Client: The target is a STAS/SEC14 domain-containing protein from Roseivirga pacifica: MKLYCYLQLKPIKQVKFVSPIGEQIKAIDPSIIQFEADNQSDLYHLKRGVEFIEESGIILLHLDALPNEKIGPLSKLLETIRRHKKSVSVIWEGEHDMLSKTISMLNPQKEYQLNKIDWEEVKNAFAASL

My starting design is a 79-residue minibinder: MARRRALSEEQLDAVLRAIIRLLRIAPGEPEVYRQVFEIVKEIRELEIVRHVLERYRQHVRDEDPEVLRIAEEALRAAE

Predicted complex (target, then binder):
């Protein structure tokens, strides 16, 4: 399974209901599963996220974070990626020191800024996954 | 404005969490969006209405004219 995971660390009023790049993800490969959550998501929603991560071989992790927001329950998703040693690449939207430290422990293959994504590289990474 | 529309910050946050949870459970169900638009029309929060509409258009392929009419009413009520 191929997974795009959009995670938001924001006050609830600022949580976007739609990923800004969701259509581009669909355009490069419509078989990519899209999951989204925020740092205030309930346990049942995050359990779905854990299941998607466990079933995926390659994960594109999009982090949309305000600098002083807590990682909170999203740490469960990040720990699942780490524990299962999942192949992950990261898209950064915003800067967040604690999240950056956590992400470094996942040993991401590639890290992009949102407006500087190499879409051919992303497409090829998903196409090469086995 | 009317007294029944004066939600506290905590009450508004609770409503938003409930709305987001509903939209995540049944993202492609037009009836869920119809019900959510009726709720957000009553709370009159313009940015929330816009977010719900954006999600509706992305997740529902065959847009229902009735749902769009209710969404338009919610937008006008939130002005």
């Amino acid at each position: 399974m191929k997974l795009y995971c959009y995670l938001q660390l924001k006050p609830i009023k600022q949580v976007k209901f739609v990923s800004p790049i969701g259509e581009q993800i669909k355009a490069i490969d419509p078989s990519i599963i899209q999951f989204e959550a925020d740092n205030q998501s309930d346990l049942y929603h995050l359990k779905r996220g854990v299941e998607f991560i466990e079933e995926s071989g390659i994960i594109l992790l999009h982090l949309d974070a305000l600098p002083n927001e807590k990682i909170g329950p999203l740490s469960k998703l990040l720990e699942t990626i780490r524990r299962h040693k999942k192949s992950v690449s990261v898209i950064w939207e915003g800067e967040h020191d604690m999240l950056s430290k956590t992400i470094s422990m996942l040993n991401p293959q590639k890290e992009y800024q949102l407006n500087k994504i190499d879409w051919e590289e992303v497409k090829n990474a998903f196409a090469a996954s086995l | 404005m009317a007294r029944r529309r004066a939600l506290s910050e905590e009450q508004l946050d609770a409503v938003l969490r409930a709305i987001i949870r509903l939209l995540r459970i049944a993202p492609g169900e037009p009836e869920v969006y119809r019900q959510v638009f009726e709720i957000v029309k009553e709370i009159r929060e313009l940015e929330i209405v816009r977010h719900v509409l954006e999600r509706y258009r992305q997740h529902v392929r065959d847009e229902d004219p009735e749902v769009l009419r209710i969404a338009e009413e919610a937008l006008r009520a939130a002005e």

Where does it sit?

Consultant: The binder's first and third helices cover the target's loop residues Ile12, Lys13, Phe17 and Val18, and a polar patch including Glu36, Asp38 and Asp42. All structures and binding effects here are computed, not measured.

Client: Every swap is in the binder. First comes serine in place of Arg24, which salt-bridges target Glu36 and Asp38 and hydrogen-bonds to Ser41, with proline in place of Glu54, which touches target Val18. Is affinity expected to increase?

Consultant: No, a decrease is expected, and the pose is uncertain. Serine may be too short for the acidic patch, and proline may disrupt the third helix.

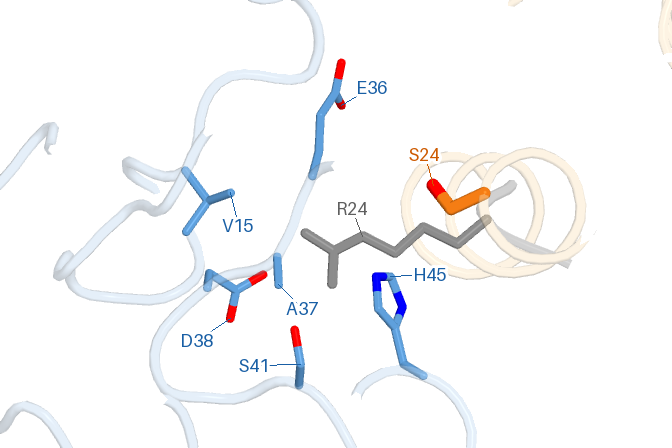
Serine in place of Arg24 near target Glu36 and Asp38, with the old side chain gray, the new orange and target residues blue. In every panel, a dashed line is a polar contact in that particular model; the text follows the consensus of the predictions, so the two can differ.

Client: Take lysine in place of Arg24, plus aspartate in place of Arg17, which touches target Ile12 and hydrogen-bonds to Gln40. Does binding survive intact?

Consultant: No, it is predicted to weaken greatly, with no reliable pose. Aspartate brings negative charge toward an acidic surface, and lysine may not reproduce arginine's hydrogen bonds.

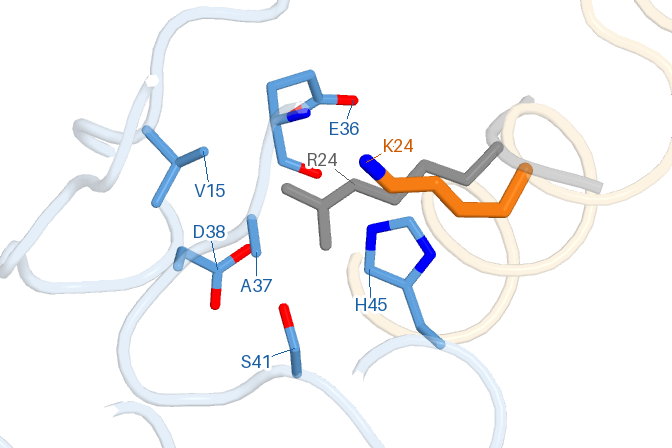
Lysine in place of Arg24, overlaid on the earlier pose near target Glu36 and Asp38.

Client: Next is methionine in place of Glu9, which pairs with target Lys13, and phenylalanine in place of both Arg24 and Gln58, the latter touching target Val18. Is binding lost?

Consultant: Yes, predicted binding declines steeply, and the placement is doubtful. Giving up salt bridges at two sites for nonpolar groups is a plausible cause.

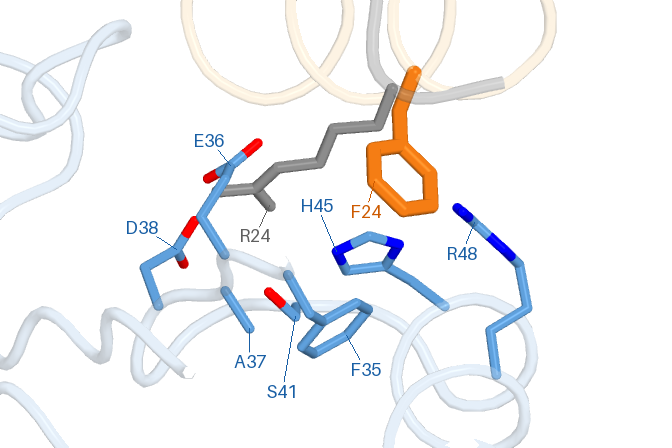
Phenylalanine in place of Arg24, overlaid on the earlier pose near target Glu36, Asp38 and His45.

Client: Consider isoleucine in place of Val52, which rests on target Phe17, and tyrosine in place of Glu54, beside target Val18. Is this mutant worth pursuing?

Consultant: No, it is predicted to bind much worse. Larger side chains might crowd that loop, but no dependable pose confirms it.

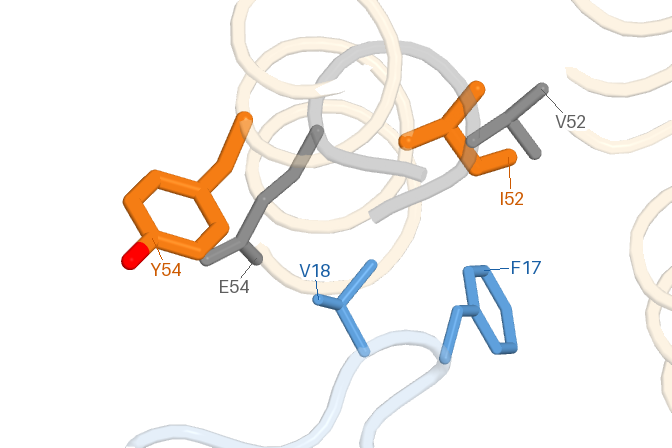
Isoleucine in place of Val52 and tyrosine in place of Glu54, near target Phe17 and Val18.

Client: With glutamine in place of both Arg24, at the acidic patch, and His51, against target Phe17, would the complex be more or less stable?

Consultant: More stable, by prediction, so this becomes the working design. Gln24 gives up the salt bridges but touches target Glu36 and hydrogen-bonds to Asp38. Gln51 contacts target Phe17 and Val18 and hydrogen-bonds to the Phe17 backbone. That new bond may help, though either swap could be responsible.

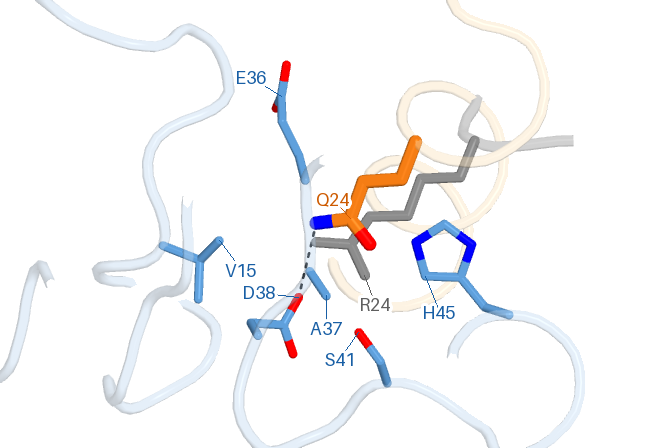
Glutamine in place of Arg24, near target Glu36, Asp38 and Ser41.

Client: From there, take leucine in place of Gln24, serine in place of Arg17, now paired with target Asp38, and methionine in place of Arg55, which bonds to target Glu36 and the Phe17 backbone. Is higher affinity expected?

Consultant: No, a large decrease is expected, without a trustworthy pose. Leucine and methionine side chains cannot donate hydrogen bonds, and serine probably falls short of the acidic patch.

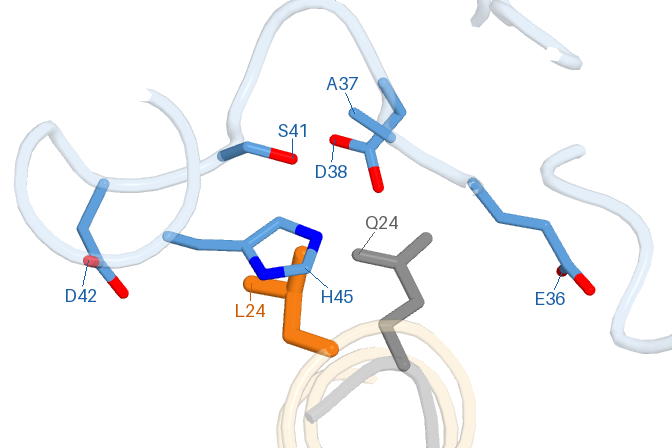
Leucine in place of Gln24, overlaid on the earlier pose near target Glu36 and Asp38.

Client: Does binding survive glutamine in place of Arg17 and isoleucine in place of Gln24, both of which currently bond to target Asp38?

Consultant: No, it weakens sharply in the prediction. Gln17 only grazes target Ile12 and Gln40, while Ile24 rests against target Glu36 and His45. Neither bonds to Asp38, which may explain the drop.

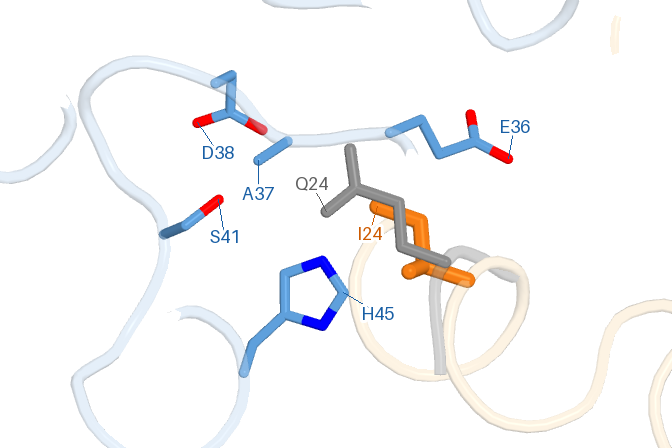
Isoleucine in place of Gln24, near target Glu36, Asp38 and His45.

Client: Now take valine in place of Leu16, which touches target Lys13, asparagine in place of Arg17, and phenylalanine in place of His59, which skims target Glu36. Is binding lost?

Consultant: Yes, a large decline is predicted. Val16 meets target Phe17, Asn17 keeps only target Ile12, and Phe59 makes little contact. Binder Arg21 switches from target Asp42 to Asp38. Every mutant lacking Arg17 has fared badly, suggesting its length and charge matter, though it never changes alone.

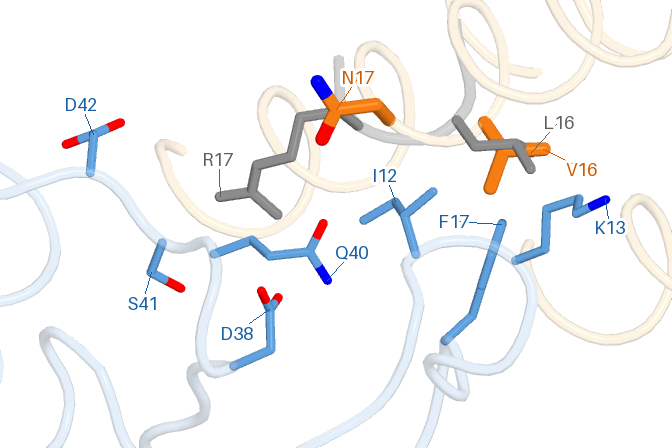
Valine in place of Leu16 and asparagine in place of Arg17, near target Ile12, Phe17 and Asp38.

Client: Leu12 and Asp13 contact target Lys13, and Gln51 bonds to the target's backbone. Is a mutant with glutamine in place of Leu12, phenylalanine in place of Asp13 and tryptophan in place of Gln51 worth pursuing?

Consultant: No, predicted binding is far worse and the pose unresolved. Phenylalanine cannot keep aspartate's salt bridge, and tryptophan may be too bulky for glutamine's spot.

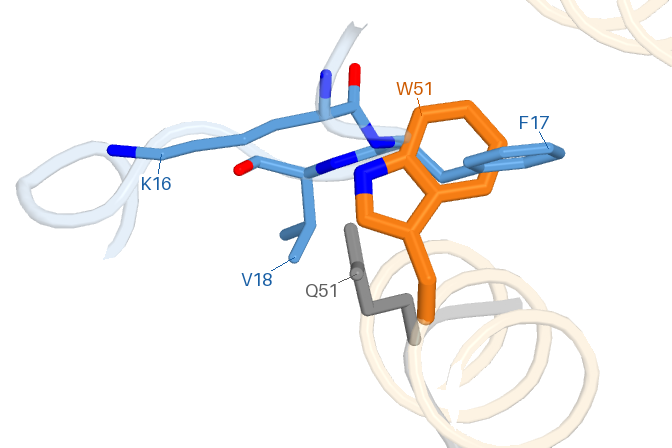
Tryptophan in place of Gln51, overlaid on the earlier pose near target Phe17 and Val18.

Client: What about threonine in place of Ile20, which touches target Ile12, Val15 and Phe17, with glutamate in place of Arg55, the partner of target Glu36? More stable or less?

Consultant: Much less stable, as modelled, with no convincing pose. Glutamate probably repels target Glu36 and cannot donate the backbone hydrogen bond. Threonine also adds polarity to a greasy patch.

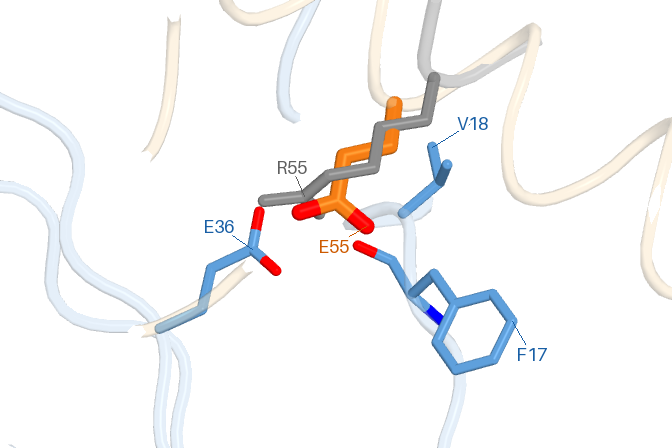
Glutamate in place of Arg55, near target Phe17, Val18 and Glu36.

Client: Take glutamate in place of Asp13, which contacts target Ile12 and Lys13, and lysine in place of Arg55. Is affinity expected to rise?

Consultant: Yes, an increase is expected, making this the working design. Lys55 keeps arginine's contacts with target Phe17, Val18 and Glu36. Glu13 lies against target Ile12 and Lys13 without the salt bridge, and binder Arg17 regains its hydrogen bond to target Gln40. These small changes don't clearly explain the gain.

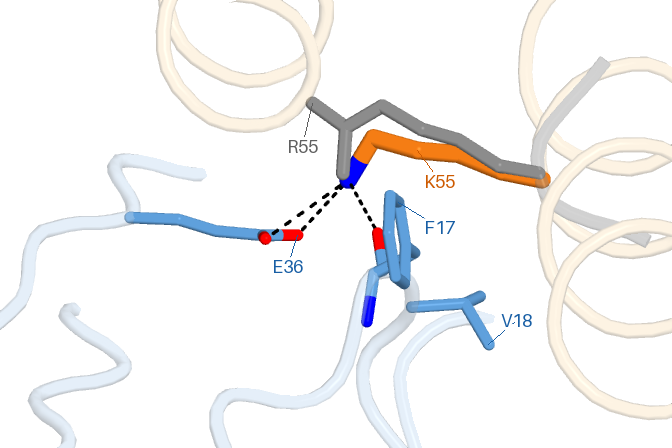
Lysine in place of Arg55, near target Phe17, Val18 and Glu36.

Client: Next are tryptophan in place of Glu9, paired with target Lys13, valine in place of Ile25, which brushes target His45 and Arg48, and serine in place of Gln58, which contacts target Glu23 and Lys26. Does binding stay intact?

Consultant: No, predicted binding weakens greatly. Trp9 finds no lasting partner, Val25 touches target His45, and Ser58 keeps the backbone hydrogen bond with target Lys26 but loses Glu23. Binder Glu13 also leaves target Lys13, so releasing that lysine may be costly.

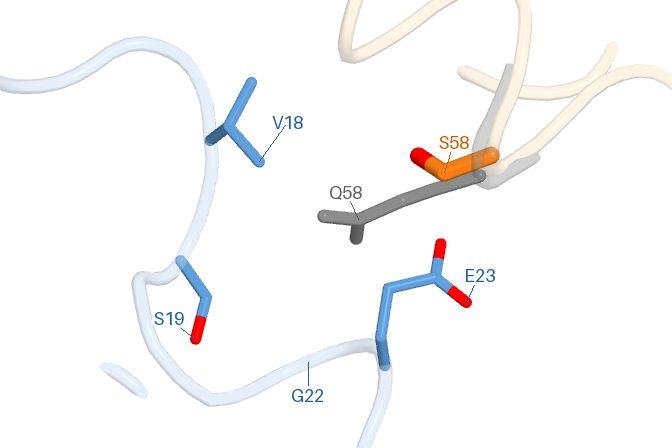
Serine in place of Gln58, near target Gly22 and Glu23.

Client: Try phenylalanine in place of Met1 and lysine in place of Val15, neither in steady contact, plus alanine in place of Ile20, on the target's hydrophobic loop. Is binding lost?

Consultant: No, a gain is predicted, and this is the new working design. Phe1 and Lys15 stay off the interface. Ala20 touches only target Phe17, while binder Leu16 gains target Ile12 and Phe17, and binder Arg17 pairs with target Asp38. Alanine may let the helix settle closer, but its effect isn't isolated.

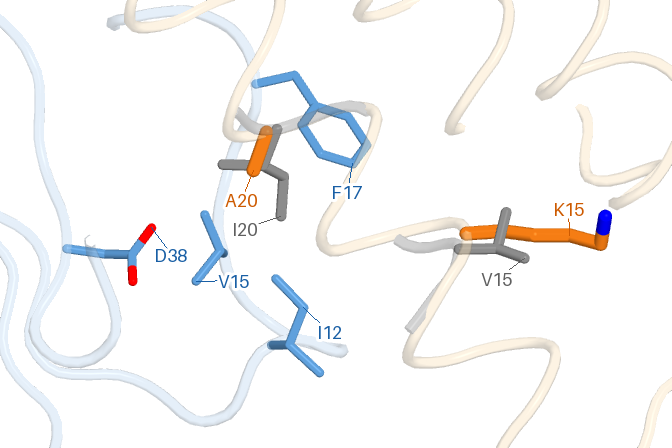
Alanine in place of Ile20 and lysine in place of Val15, with target Ile12, Phe17 and Asp38.

Client: Consider glutamine in place of Ile25, which touches target His45, with leucine in place of Ile39 and glutamine in place of Arg44, both off the interface. Is that worth pursuing?

Consultant: Not for binding, which is predicted to stay about the same. Gln25 only skims target Asp42, His45 and Arg48, and the others still make no steady contact. The His45 contact looks dispensable.

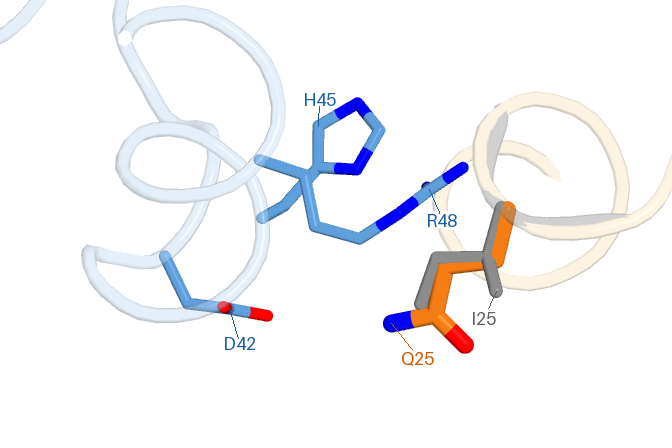
Glutamine in place of Ile25, near target Asp42, His45 and Arg48.

Client: Suppose valine goes in place of Ile19, on target Phe17, leucine in place of Arg21, paired with target Asp42, and asparagine in place of Lys55, paired with target Glu36. More stable or less?

Consultant: About equally stable in the prediction, so the working design stands. Val19 still touches target Phe17, and Leu21 touches target Asp42. Both salt bridges go, but Asn55 keeps target Val18 and the Phe17 backbone bond, while binder Gln24 hydrogen-bonds to target Glu36. At position 55, the backbone bond may matter more than charge.

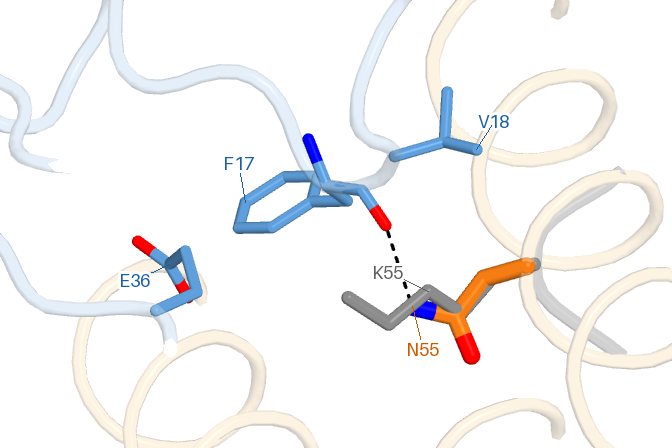
Asparagine in place of Lys55, near target Phe17, Val18 and Glu36.

Client: Is higher affinity expected from glutamine in place of Ile25, beside target His45, with arginine in place of Glu38, off the interface?

Consultant: No, little change is expected. Gln25 forms a backbone hydrogen bond with target Arg48, apparently without benefit, and Arg38 has no steady partner.

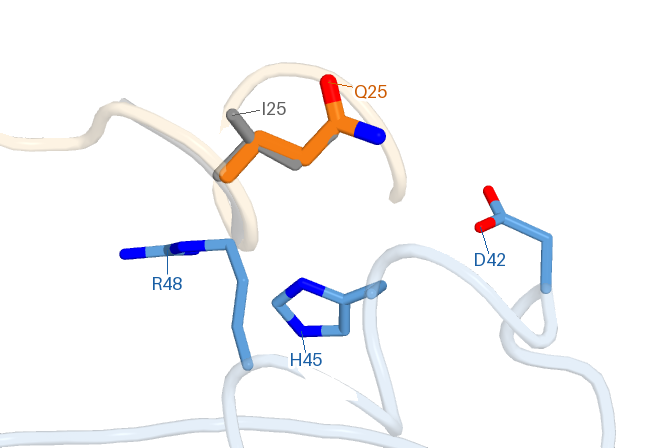
Glutamine in place of Ile25, beside target His45 and Arg48.

Client: Does binding survive that same glutamine in place of Ile25, with serine in place of Arg5, which has no lasting target contact?

Consultant: Yes, it is predicted to stay essentially intact. Ser5 remains clear, and Gln25 again only brushes the target, suggesting a tolerant edge position.

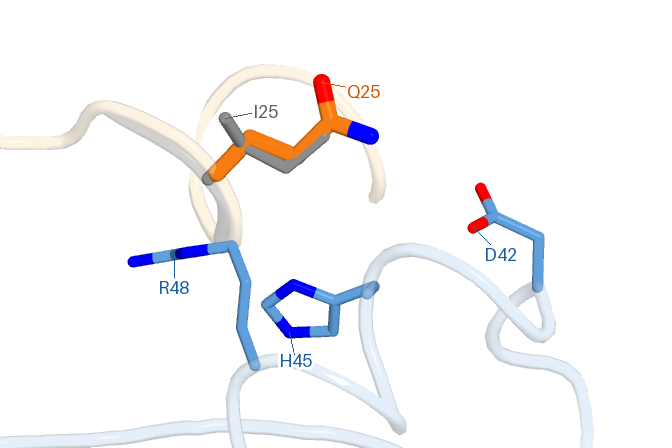
Glutamine in place of Ile25, with target Asp42, His45 and Arg48.

Client: Take isoleucine in place of Leu12, which grazes target Lys13, arginine in place of Gln24, bonded to target Asp38 and Ser41, and serine in place of Lys55, bonded to target Phe17 and Glu36. Is binding lost?

Consultant: Yes, predicted binding falls steeply. Ile12 still grazes target Lys13, and Arg24 restores its salt bridges, but Ser55 loses both bonds and hardly reaches target Val18. Binder Leu16 also leaves target Phe17. Since asparagine was tolerated at 55, the missing backbone bond is one plausible cause.

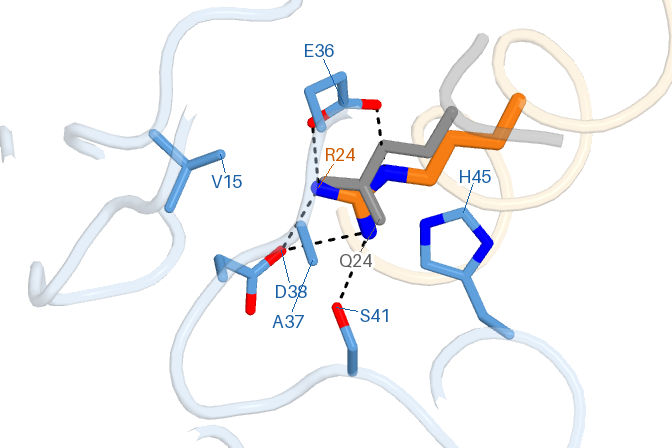
Arginine in place of Gln24, near target Glu36, Asp38 and Ser41.

Client: Which design is best overall?

Consultant: The one carrying Phe1, Glu13, Lys15, Ala20, Gln24, Gln51 and Lys55. It is predicted to bind far better than the start, with a confidently modelled interface.

Its sequence is: FARRRALSEEQLEAKLRAIARLLQIAPGEPEVYRQVFEIVKEIRELEIVRQVLEKYRQHVRDEDPEVLRIAEEALRAAE

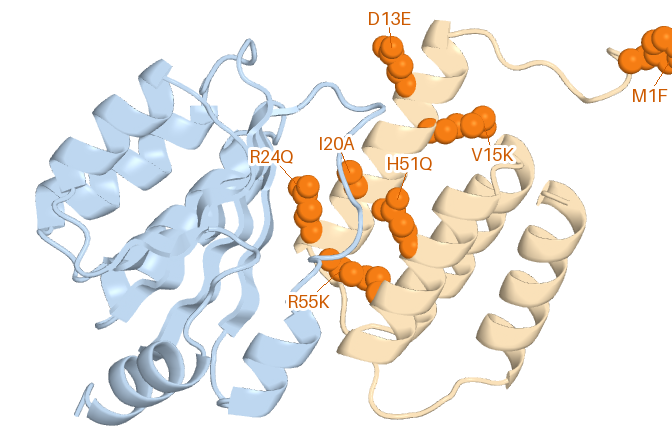
The final complex, with the target pale blue, the binder pale orange and side chains that differ from the start as orange spheres.

Client: What does this target want from a binder?

Consultant: The predictions favor nonpolar side chains around target Phe17, from binder Leu16, Ile19, a small Ala20, Leu23 and Ile48. They favor donors at binder positions 51 and 55 that reach the Phe17 backbone, with glutamine and lysine in the best design. Binder Arg17 and Gln24 suit the patch around target Asp38, and glutamates at binder positions 9 and 13 suit target Lys13. Binder position 25 looks flexible.

Because swaps came in groups, the cautions are inferences: avoid replacing Arg17, nonpolar groups at 24, acidic, nonpolar or very short side chains at 55, and bulky aromatics at 9, 13, 51 or 54.